Mutating an antibody against an XRE family regulator

The starting design is an antibody Fv that sits against a helix, loop and second helix near the N-terminus of its target, a DNA-binding XRE family transcriptional regulator from Longibaculum muris. Every structure and outcome here is computed, and none has been measured.

Target sequence: MRKSSVLSDDERIELQALGRRLREIREEQGITVAELAKLAGVDRDSYSRVEKGERNASLGIIFKIAEGLEILPSEIFNKDYLELHNELNKEREIDSILTEDFCKLVNKRKVISLIKRYRKSKHISQYNLSLRMGISRNVINNLEYGRGKINAVLLKAIMSVMDMTIEQLLNEIGMS

Starting design: VH: DVQLQESGPGLVKPSQSLSLTCTVTGYSISRILVLNWIRQFPGNKLEWMGYIVRSGGTSYNPSLKSRISITRDTSKNQFFLQLNSVTTEDTATYYCAILFRKILYWGQGTLVTVSA VL: DIVLTQSPTIMSVSPGEKVTLTCSASSSVDSNYFYWYQQKPGSSPKVWIYSASNLASGVPARFSGSGSGTSYSLTISSMEAEDAASYFCLQRYKEPHTFGGGTKLELK

A model of the two together, with the target as the first chain:
């Protein structure tokens, strides 16, 4: 279990960059760590450690902060953070971003809208899209009728088929 | 031109509840992140009482925790203080205050006297 | 709790003299959340300096603020009669938010 708590130098740099960005946003608003934690409904001590670069910020925490401040999540994931993340994790550890907690917070209607827009622009059926995505044909059909769950497999398939970066995906789908 | 005005009874009997209203004009409280209550005792000592944030979460001075409640009504552009089980030691001037552009702006203040 | 200590409680100063008011914190305060307030009798406190060193709107240029960590000061380069008031420091860095006991500045 100690592996997740032992950070490489690159992981430390990435955590510190995210922590600095969160601090910048909070200080621009003039609020304290305790006030932001209360506003976002997150644990104060956990958030404080994220700002200090001592703990990774889950996407759940990021979306709660964005919701509490009424800003887009992409304002937290500025270009420098996302570029640094991609460079330091050459193998694109998308799974660390697309956690079960993140997927529960995703705005399902926006995901459905993205899928429908893509299918219409490419003039393809739900079945053809499911083949391109490598998923069951029923998954797309059920999703477009408001059924099923948003999970990492679906979101990664969307990114792959639609040639989207993680930043572009996050901007499109927001929180519910 | 944001303005804050406290209102409520100026006299409250011991053991009763003190209820105050802060009316904000010139800006919507739905856009203000932190809404505070502060009081000043005879002799000029100041005490932060607590706040409510835009999402509805509250934080209170531990000295008041079991007795204090801060709420808001964004449709009226008002927020409220309730202090239960008051004693003569709660006699003070009560101020509402809002955080706006990194500055904590205070209202005009209202004297509340707790007396039999 | 962070205790803010202001000394002296009362300071008498002649017109034109330089004034330095101090506020000590029992533990470190982030200066972004350190304030000075001016209060005259019968009036509410008015923000005078925010983020330790920034003058609030309408504050005369003869005022300045400085400090960090546990030591903060407010300076008036040349005392004027209208500066006679009580001055309070505030920290809102950590909860509970706390105030200094104030310094009453009087004109000799």
């Amino acid at each position: 279990m100690r592996k997740s708590s032992v950070l490489s130098d690159d992981e430390r740099i990435e955590l510190q960059a995210l922590g600095r960005r969160l601090r910048e946003i909070r200080e621009e608003q003039g609020i304290t760590v305790a006030e932001l934690a209360k506003l976002a409904g997150v644990d104060r001590d956990s958030y404080s450690r994220v700002e200090k670069g001592e703990r990774n910020a889950s996407l759940g925490i990021i979306f709660k902060i964005a919701e509490g401040l009424e800003i887009l999540p992409s304002e937290i994931f500025n270009k420098d953070y996302l570029e640094l993340h991609n460079e330091l994790n050459k193998e694109r550890e998308i799974d660390s971003i697309l956690t079960e907690d993140f997927c529960k917070l995703v705005n399902k209607r926006k995901v459905i809208s993205l899928i429908k827009r893509y299918r219409k622009s490419k003039h393809i059926s739900q079945y053809n899209l499911s083949l391109r995505m490598g998923i069951s044909r029923n998954v797309i059909n059920n999703l477009e009728y408001g059924r099923g769950k948003i999970n990492a497999v679906l979101l990664k398939a969307i990114m792959s088929v639609m040639d989207m970066t993680i930043e572009q995906l996050l901007n499109e789908i927001g929180m519910s | 031109d944001v303005q804050l005005q406290e209102s409520g009874p100026g006299l409250v009997k011991p053991s009763q509840s003190l209820s105050l209203t802060c009316t904000v004009t010139g800006y919507s409280i739905s856009r203000i992140l932190v809404l505070n209550w502060i009081r000043q005792f005879p002799g000029n000592k100041l005490e932060w009482m607590g706040y409510i944030v835009r999402s509805g979460g509250t934080s209170y001075n531990p000295s008041l925790k079991s007795r204090i409640s801060i709420t808001r009504d964004t449709s009226k552009n008002q927020f409220f203080l309730q202090l239960n089980s008051v004693t003569t030691e709660d006699t003070a001037t009560y101020y509402c205050a809002i955080l706006f552009r990194k500055i904590l702006y205070w209202g005009q203040g209202t004297l509340v006297t707790v007396s039999a | 709790d962070i205790v803010l200590t202001q000394s002296p409680t009362i300071m008498s100063v002649s017109p034109g003299e330089k004034v330095t008011l101090t506020c000590s914190a029992s533990s470190s305060v982030d200066s972004n959340y350190f304030y000075w307030y001016q209060q005259k009798p019968g009036s509410s406190p008015k923000v005078w300096i925010y983020s330790a060193s920034n003058l609030a709107s309408g504050v005369p240029a003869r005022f300045s603020g400085s400090g960090s960590g546990t030591s903060y000061s407010l300076t008036i380069s040349s005392m004027e009669a209208e500066d006679a008031a009580s001055y309070f420091c505030l920290q809102r860095y950590k909860e509970p938010h706390t105030f200094g006991g104030g310094t009453k500045l009087e004109l000799k």

Numbering is sequential along each chain, and residues without a heavy-chain or light-chain label belong to the target. Light-chain Y33 and R92 meet the G30–T32 loop and its neighbors R26 and E35. Heavy-chain L33 and L99 rest on I31, while heavy-chain CDR-H2 covers K38 and L39 and reaches E70. Each round mutates the best design so far, called the parent sequence, and is compared with it.

In round 1, heavy-chain L99M with light-chain Y33G is predicted to impair binding severely. The tyrosine packs on I31 and T32 and hydrogen-bonds to R26 and the I31 backbone, whereas glycine holds nothing steadily. The methionine touches G30 instead of I31. Uncovering the loop probably costs most, and the parent sequence stays.

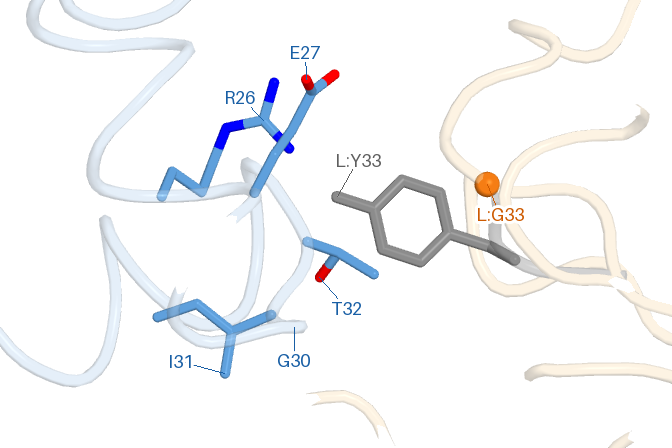
Light-chain Y33G is shown near R26, I31 and T32, with the old side chain gray, the new one orange and target residues blue. Only one of the repeated predictions is pictured each time, with dashes for its possible hydrogen bonds; some don't hold up in repeat predictions, and the text doesn't count them.

Round 2, heavy-chain L33N/S55N, is predicted to improve binding. At heavy-chain 33, asparagine turns simple packing on Q29 into a hydrogen bond, keeps I31 and adds L39. At heavy-chain 55, it bonds to the backbone of both K38 and L39, where serine reaches only L39. Heavy-chain K102 also gains a salt bridge to E28. Small amides seem to suit these polar groups, and the pair enters the parent sequence.

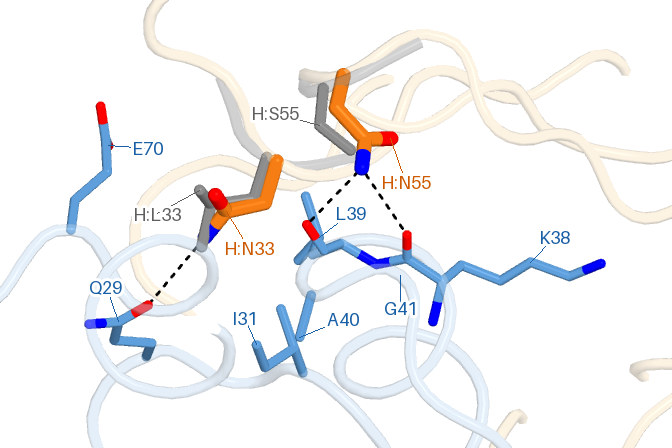
Heavy-chain L33N/S55N is shown with Q29, I31, K38 and L39.

Light-chain R92S/E95S, in round 3, is computed to be strongly unfavorable and is dropped. The arginine bonds to the G30 backbone and forms a salt bridge with E35, while the glutamate only grazes A34 and E35. The variant has no reliable placement, but serine plainly lacks arginine's reach and charge.

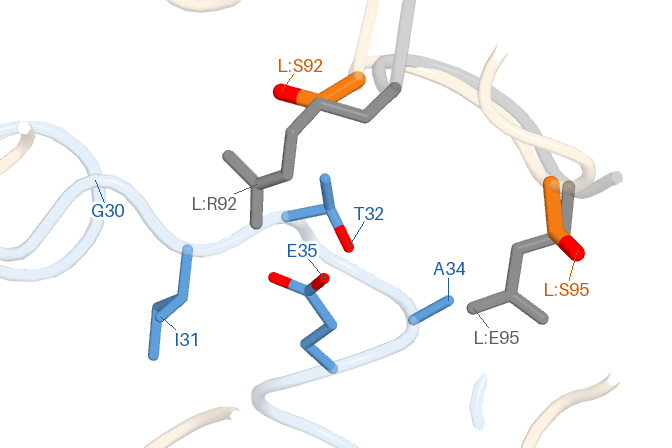
Light-chain R92S/E95S is shown with G30, A34 and E35.

Round 4 tries heavy-chain R31G/V34F/Y51N/N55F and is predicted to impair binding greatly. Heavy-chain R31 has no stable contact to lose, but heavy-chain V34 and Y51 both pack on E35, and phenylalanine cannot supply the asparagine's hydrogen bonds. No dependable complex emerges, so the cause stays uncertain and the parent sequence stands.

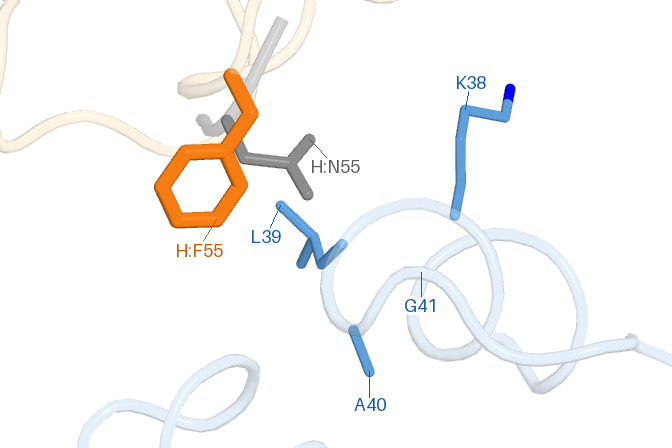
Heavy-chain N55F is shown beside K38 and L39.

For round 5, heavy-chain R54S/N55Y with light-chain D30W/Y33V is computed to be highly unfavorable. The set removes salt bridges from heavy-chain R54 to E70 and from light-chain D30 to R23, and replaces the residues bonding to the K38, L39 and I31 backbone. Both chains give up anchors, which may be why the docking becomes uncertain. Nothing is kept.

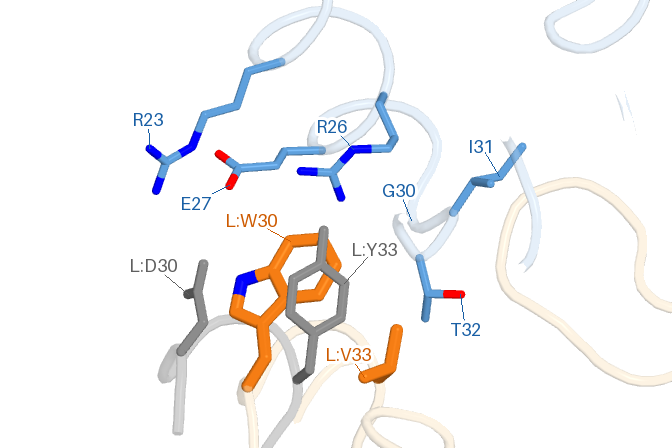
Light-chain Y33V/D30W is shown with R23, R26, I31 and T32.

Round 6 combines heavy-chain V34I/Y51R/L99R with light-chain N32D, is predicted to impair binding sharply, and is discarded. Arginines replace side chains packing on E35 and I31, and aspartate goes near E27. Charge against hydrophobic I31, or repulsion from E27, could be responsible, but there is no trustworthy structure to tell.

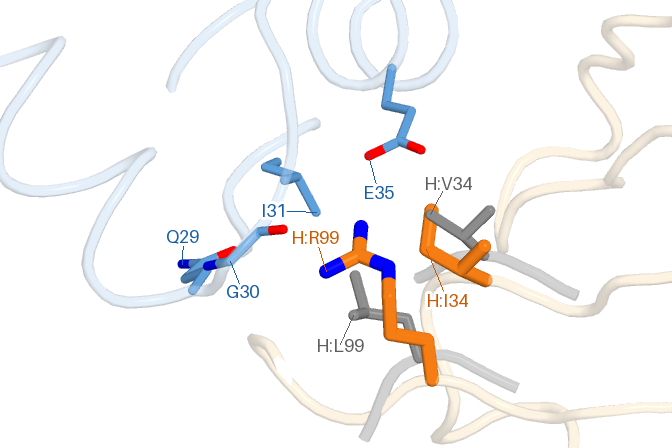
Heavy-chain L99R/V34I is laid onto the parent's pose near I31 and E35.

In round 7, light-chain R92G/Y93P is computed to be very unfavorable and is set aside. Glycine loses the bonds to G30 and E35, and the heavy-chain K102 bridge to E28 disappears. The tyrosine only brushes T32, so the missing arginine is the likelier cause, although both mutations could reshape CDR-L3.

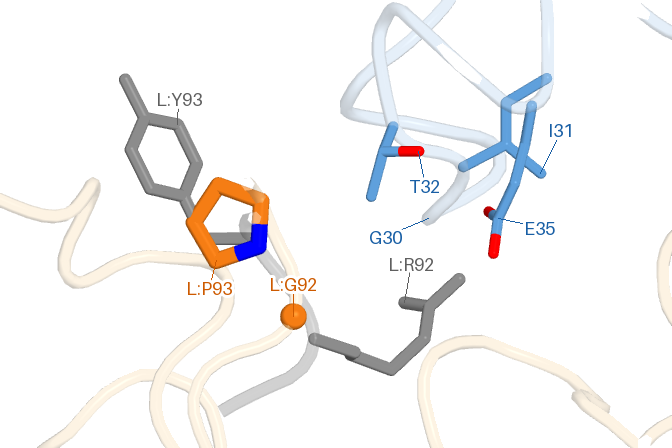
Light-chain R92G/Y93P is shown with G30, T32 and E35.

Heavy-chain T58Q with light-chain R92K, round 8, is predicted to impair binding. Glutamine preserves threonine's main-chain hydrogen bond to K38. Lysine keeps the E35 salt bridge but misses the G30 backbone, and the E28 bridge again goes. Charge alone seems insufficient, as arginine's broad guanidinium group can serve both partners. The parent sequence is unchanged.

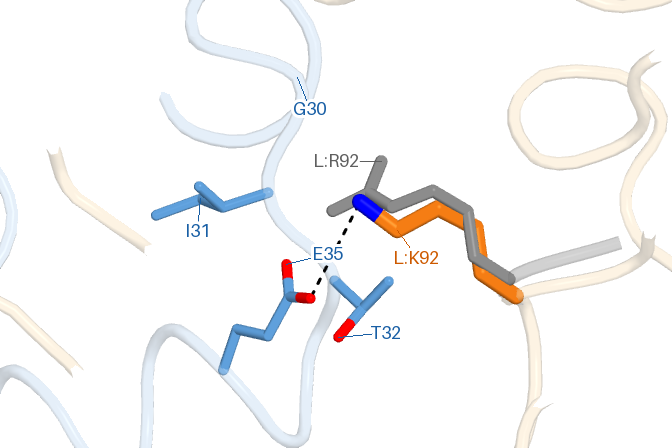
Light-chain R92K is shown with G30 and E35.

Round 9, heavy-chain R54T/N55M, is computed to be strongly unfavorable and is not kept. Threonine gives up arginine's bonds to E70 and the G68 backbone. Methionine still packs on L39 but loses the backbone hydrogen bonds. Heavy-chain R31 picks up E70 and heavy-chain I32 meets L39 and L69, apparently without compensating.

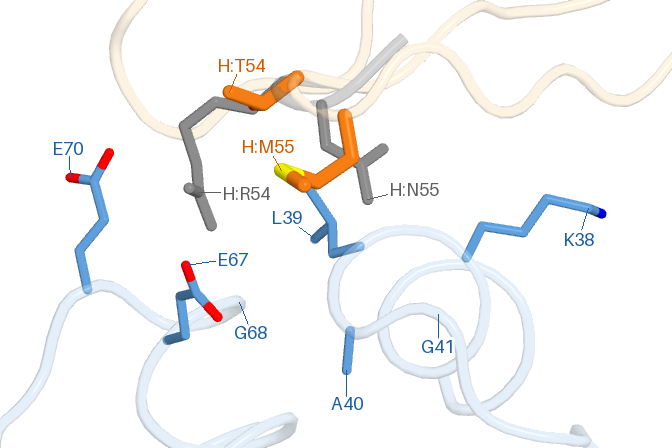
Heavy-chain R54T/N55M is shown with K38, L39, G68 and E70.

In round 10, heavy-chain K102R with light-chain Y93D is predicted to leave binding about the same, so the parent sequence stays. Arginine packs on E28 and G30 as lysine does, but without the salt bridge, and aspartate skims T32 as tyrosine does. The E28 bridge therefore looks dispensable.

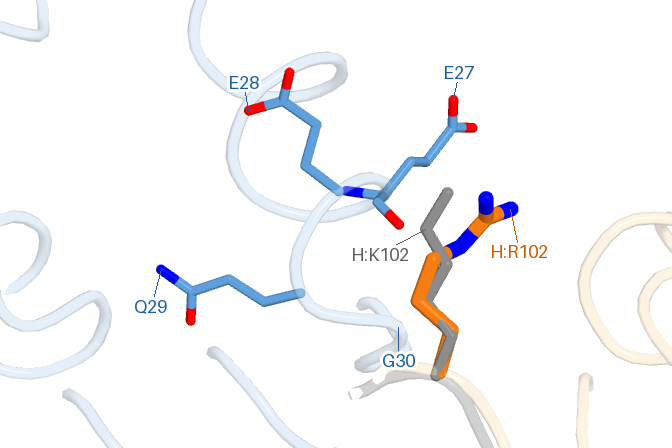
Heavy-chain K102R is shown with E28 and G30.

Round 11 pairs heavy-chain R54Y/K102W with light-chain R92L/Y93L and is predicted to impair binding heavily. The positive charges facing E70, E28 and E35 all vanish, and the model finds no convincing arrangement. Uncharged replacements probably suit this acidic surface poorly, and none is carried forward.

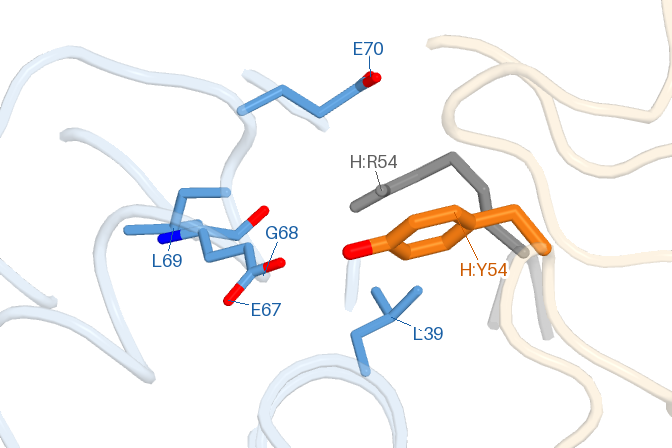
Heavy-chain R54Y is laid onto the parent's pose near L39, G68 and E70.

Heavy-chain R54Q/N55W/L99S with light-chain Y93M, round 12, is computed to be markedly unfavorable and is dropped. Glutamine cannot form the E70 salt bridge, tryptophan is bulky for the asparagine's place by L39, and serine offers I31 little to pack against. These explanations are tentative because the complex is poorly defined.

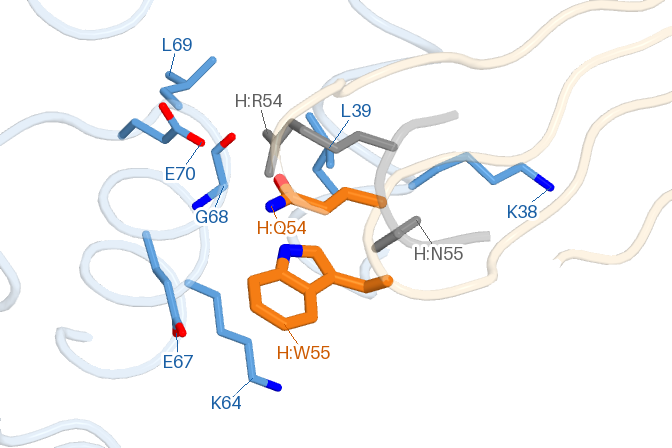
Heavy-chain N55W/R54Q is shown with K38, L39, G68 and E70.

Round 13, heavy-chain N33V/Y51M with light-chain Y33W/R92H, is predicted to impair binding severely. Valine cannot hydrogen-bond to Q29, methionine replaces a ring on E35, tryptophan may crowd the loop, and histidine is short and mostly neutral. With no credible docking, the blame cannot be divided. The parent sequence remains.

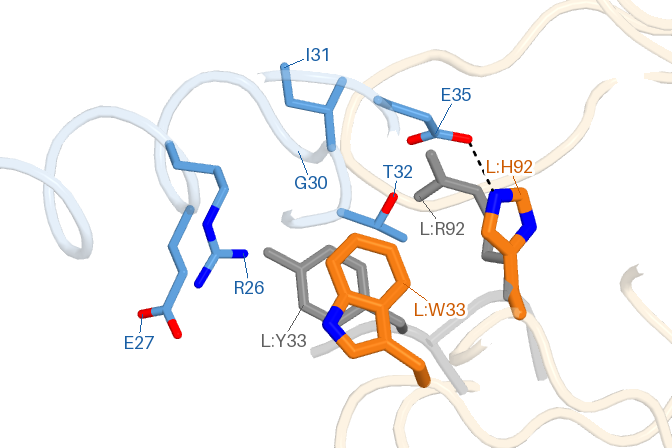
Light-chain Y33W/R92H is shown with R26, G30, I31 and E35.

In round 14, heavy-chain V53L/G57V with light-chain N32V/Y33F is computed to be favorable. Leucine extends the packing on K38 and L39 to E35, and heavy-chain V57 meets K38 where glycine has no steady contact. Light-chain V32 packs on E27, which asparagine hardly reaches. Phenylalanine loses the tyrosine's hydrogen bonds but covers G30, I31 and T32, suggesting that the ring matters more than the hydroxyl.

Around them, K38 trades its bond to heavy-chain T58 for a hydrogen bond with heavy-chain Y51 and a salt bridge with light-chain E95. Heavy-chain V34 leaves E35, and heavy-chain L99 shifts from I31 to G30. Closer packing may explain the gain, though no mutation is tested alone. All four join the parent sequence.

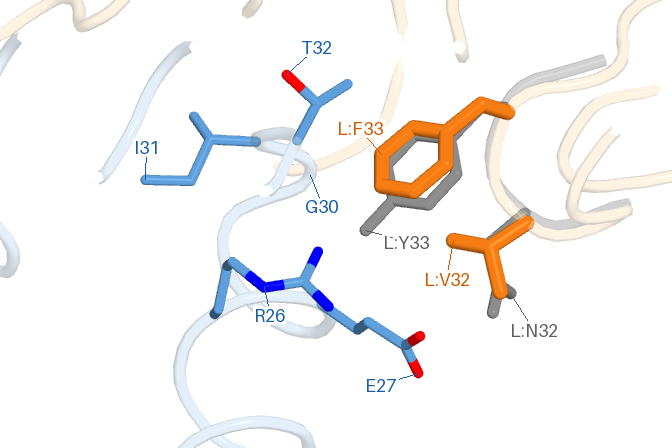
Light-chain Y33F/N32V is shown with E27, G30, I31 and T32.

Round 15, heavy-chain R101G/K102Q, is computed to be roughly neutral and is not adopted. Glycine, like arginine, is only marginally near Q29 and G30. Glutamine exchanges lysine's packing on E28 for a bond to the E27 backbone, and heavy-chain N33 loses L39. These CDR-H3 charges appear to contribute little.

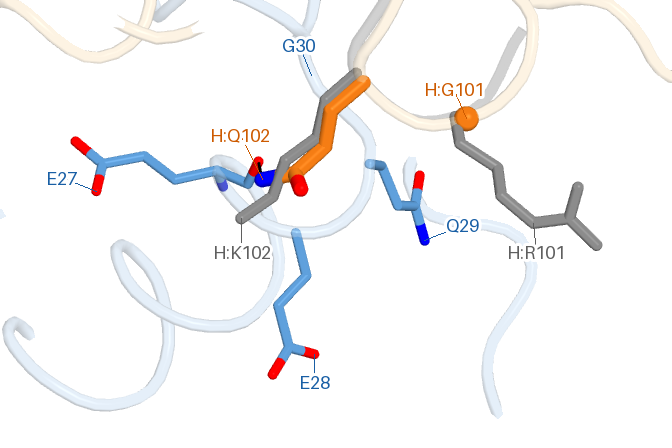
Heavy-chain K102Q/R101G is shown with E27, E28, Q29 and G30.

Heavy-chain K102Q with light-chain S31T, in round 16, is predicted to make little difference to binding. Glutamine makes the same exchange, and neither serine nor threonine holds the target steadily. The parent sequence is retained.

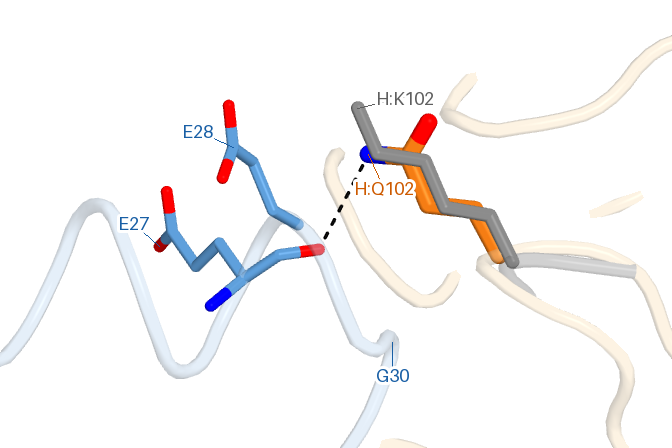
Heavy-chain K102Q is shown with E27, E28 and G30.

Round 17, heavy-chain R31E/L53F/K102R with light-chain R92N, is computed to be highly unfavorable and is rejected. Glutamate lands near acidic E70, phenylalanine may overfill leucine's space by K38 and L39, and asparagine cannot form the E35 salt bridge. No reliable complex separates these effects, though heavy-chain K102R is tolerated in round 10.

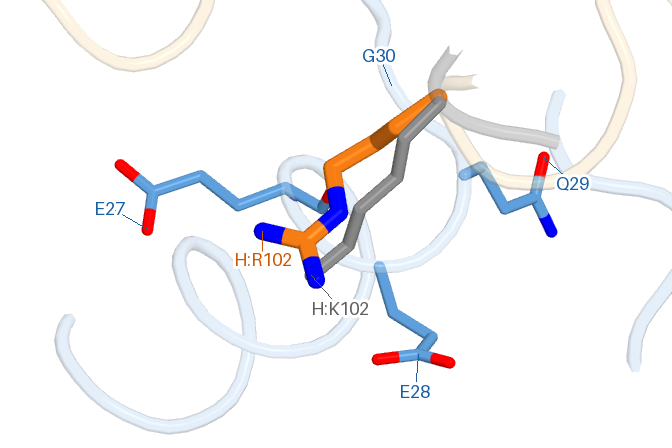
Heavy-chain K102R is shown with E27, E28, Q29 and G30.

The best design overall comes from round 14 and carries heavy-chain L33N/V53L/S55N/G57V and light-chain N32V/Y33F. It is predicted to bind better than the start, with moderate confidence in the modelled interface.

Final design: VH: DVQLQESGPGLVKPSQSLSLTCTVTGYSISRINVLNWIRQFPGNKLEWMGYILRNGVTSYNPSLKSRISITRDTSKNQFFLQLNSVTTEDTATYYCAILFRKILYWGQGTLVTVSA VL: DIVLTQSPTIMSVSPGEKVTLTCSASSSVDSVFFYWYQQKPGSSPKVWIYSASNLASGVPARFSGSGSGTSYSLTISSMEAEDAASYFCLQRYKEPHTFGGGTKLELK

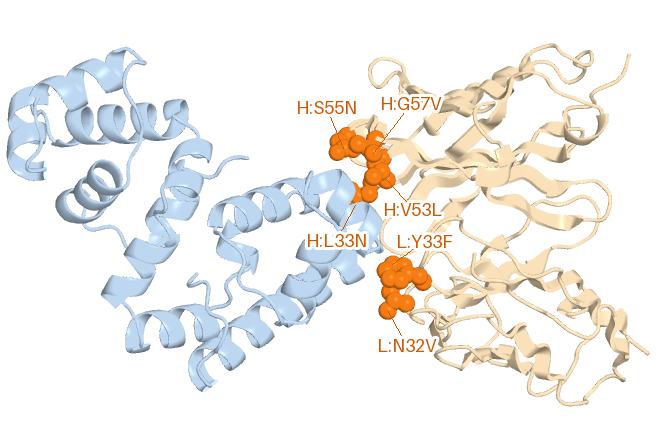
The final complex has the target in pale blue, the binder in pale orange and the side chains that differ from the start as orange spheres.

The predictions favor arginine at light-chain 92, spanning G30 and E35, and at heavy-chain 54, spanning G68 and E70. They favor asparagines at heavy-chain 33 and 55, bonding to Q29 and the K38–L39 backbone, and a phenylalanine or tyrosine ring at light-chain 33 over the loop. Modest aliphatic side chains suit heavy-chain 53, 57 and 99 and light-chain 32, with heavy-chain Y51 and light-chain E95 meeting K38. Heavy-chain 101 and 102 look more forgiving. The predictions argue against replacing either anchoring arginine, putting large hydrophobic residues at heavy-chain 55, or removing the ring at light-chain 33, although each of these lessons rests on mutations made in combination.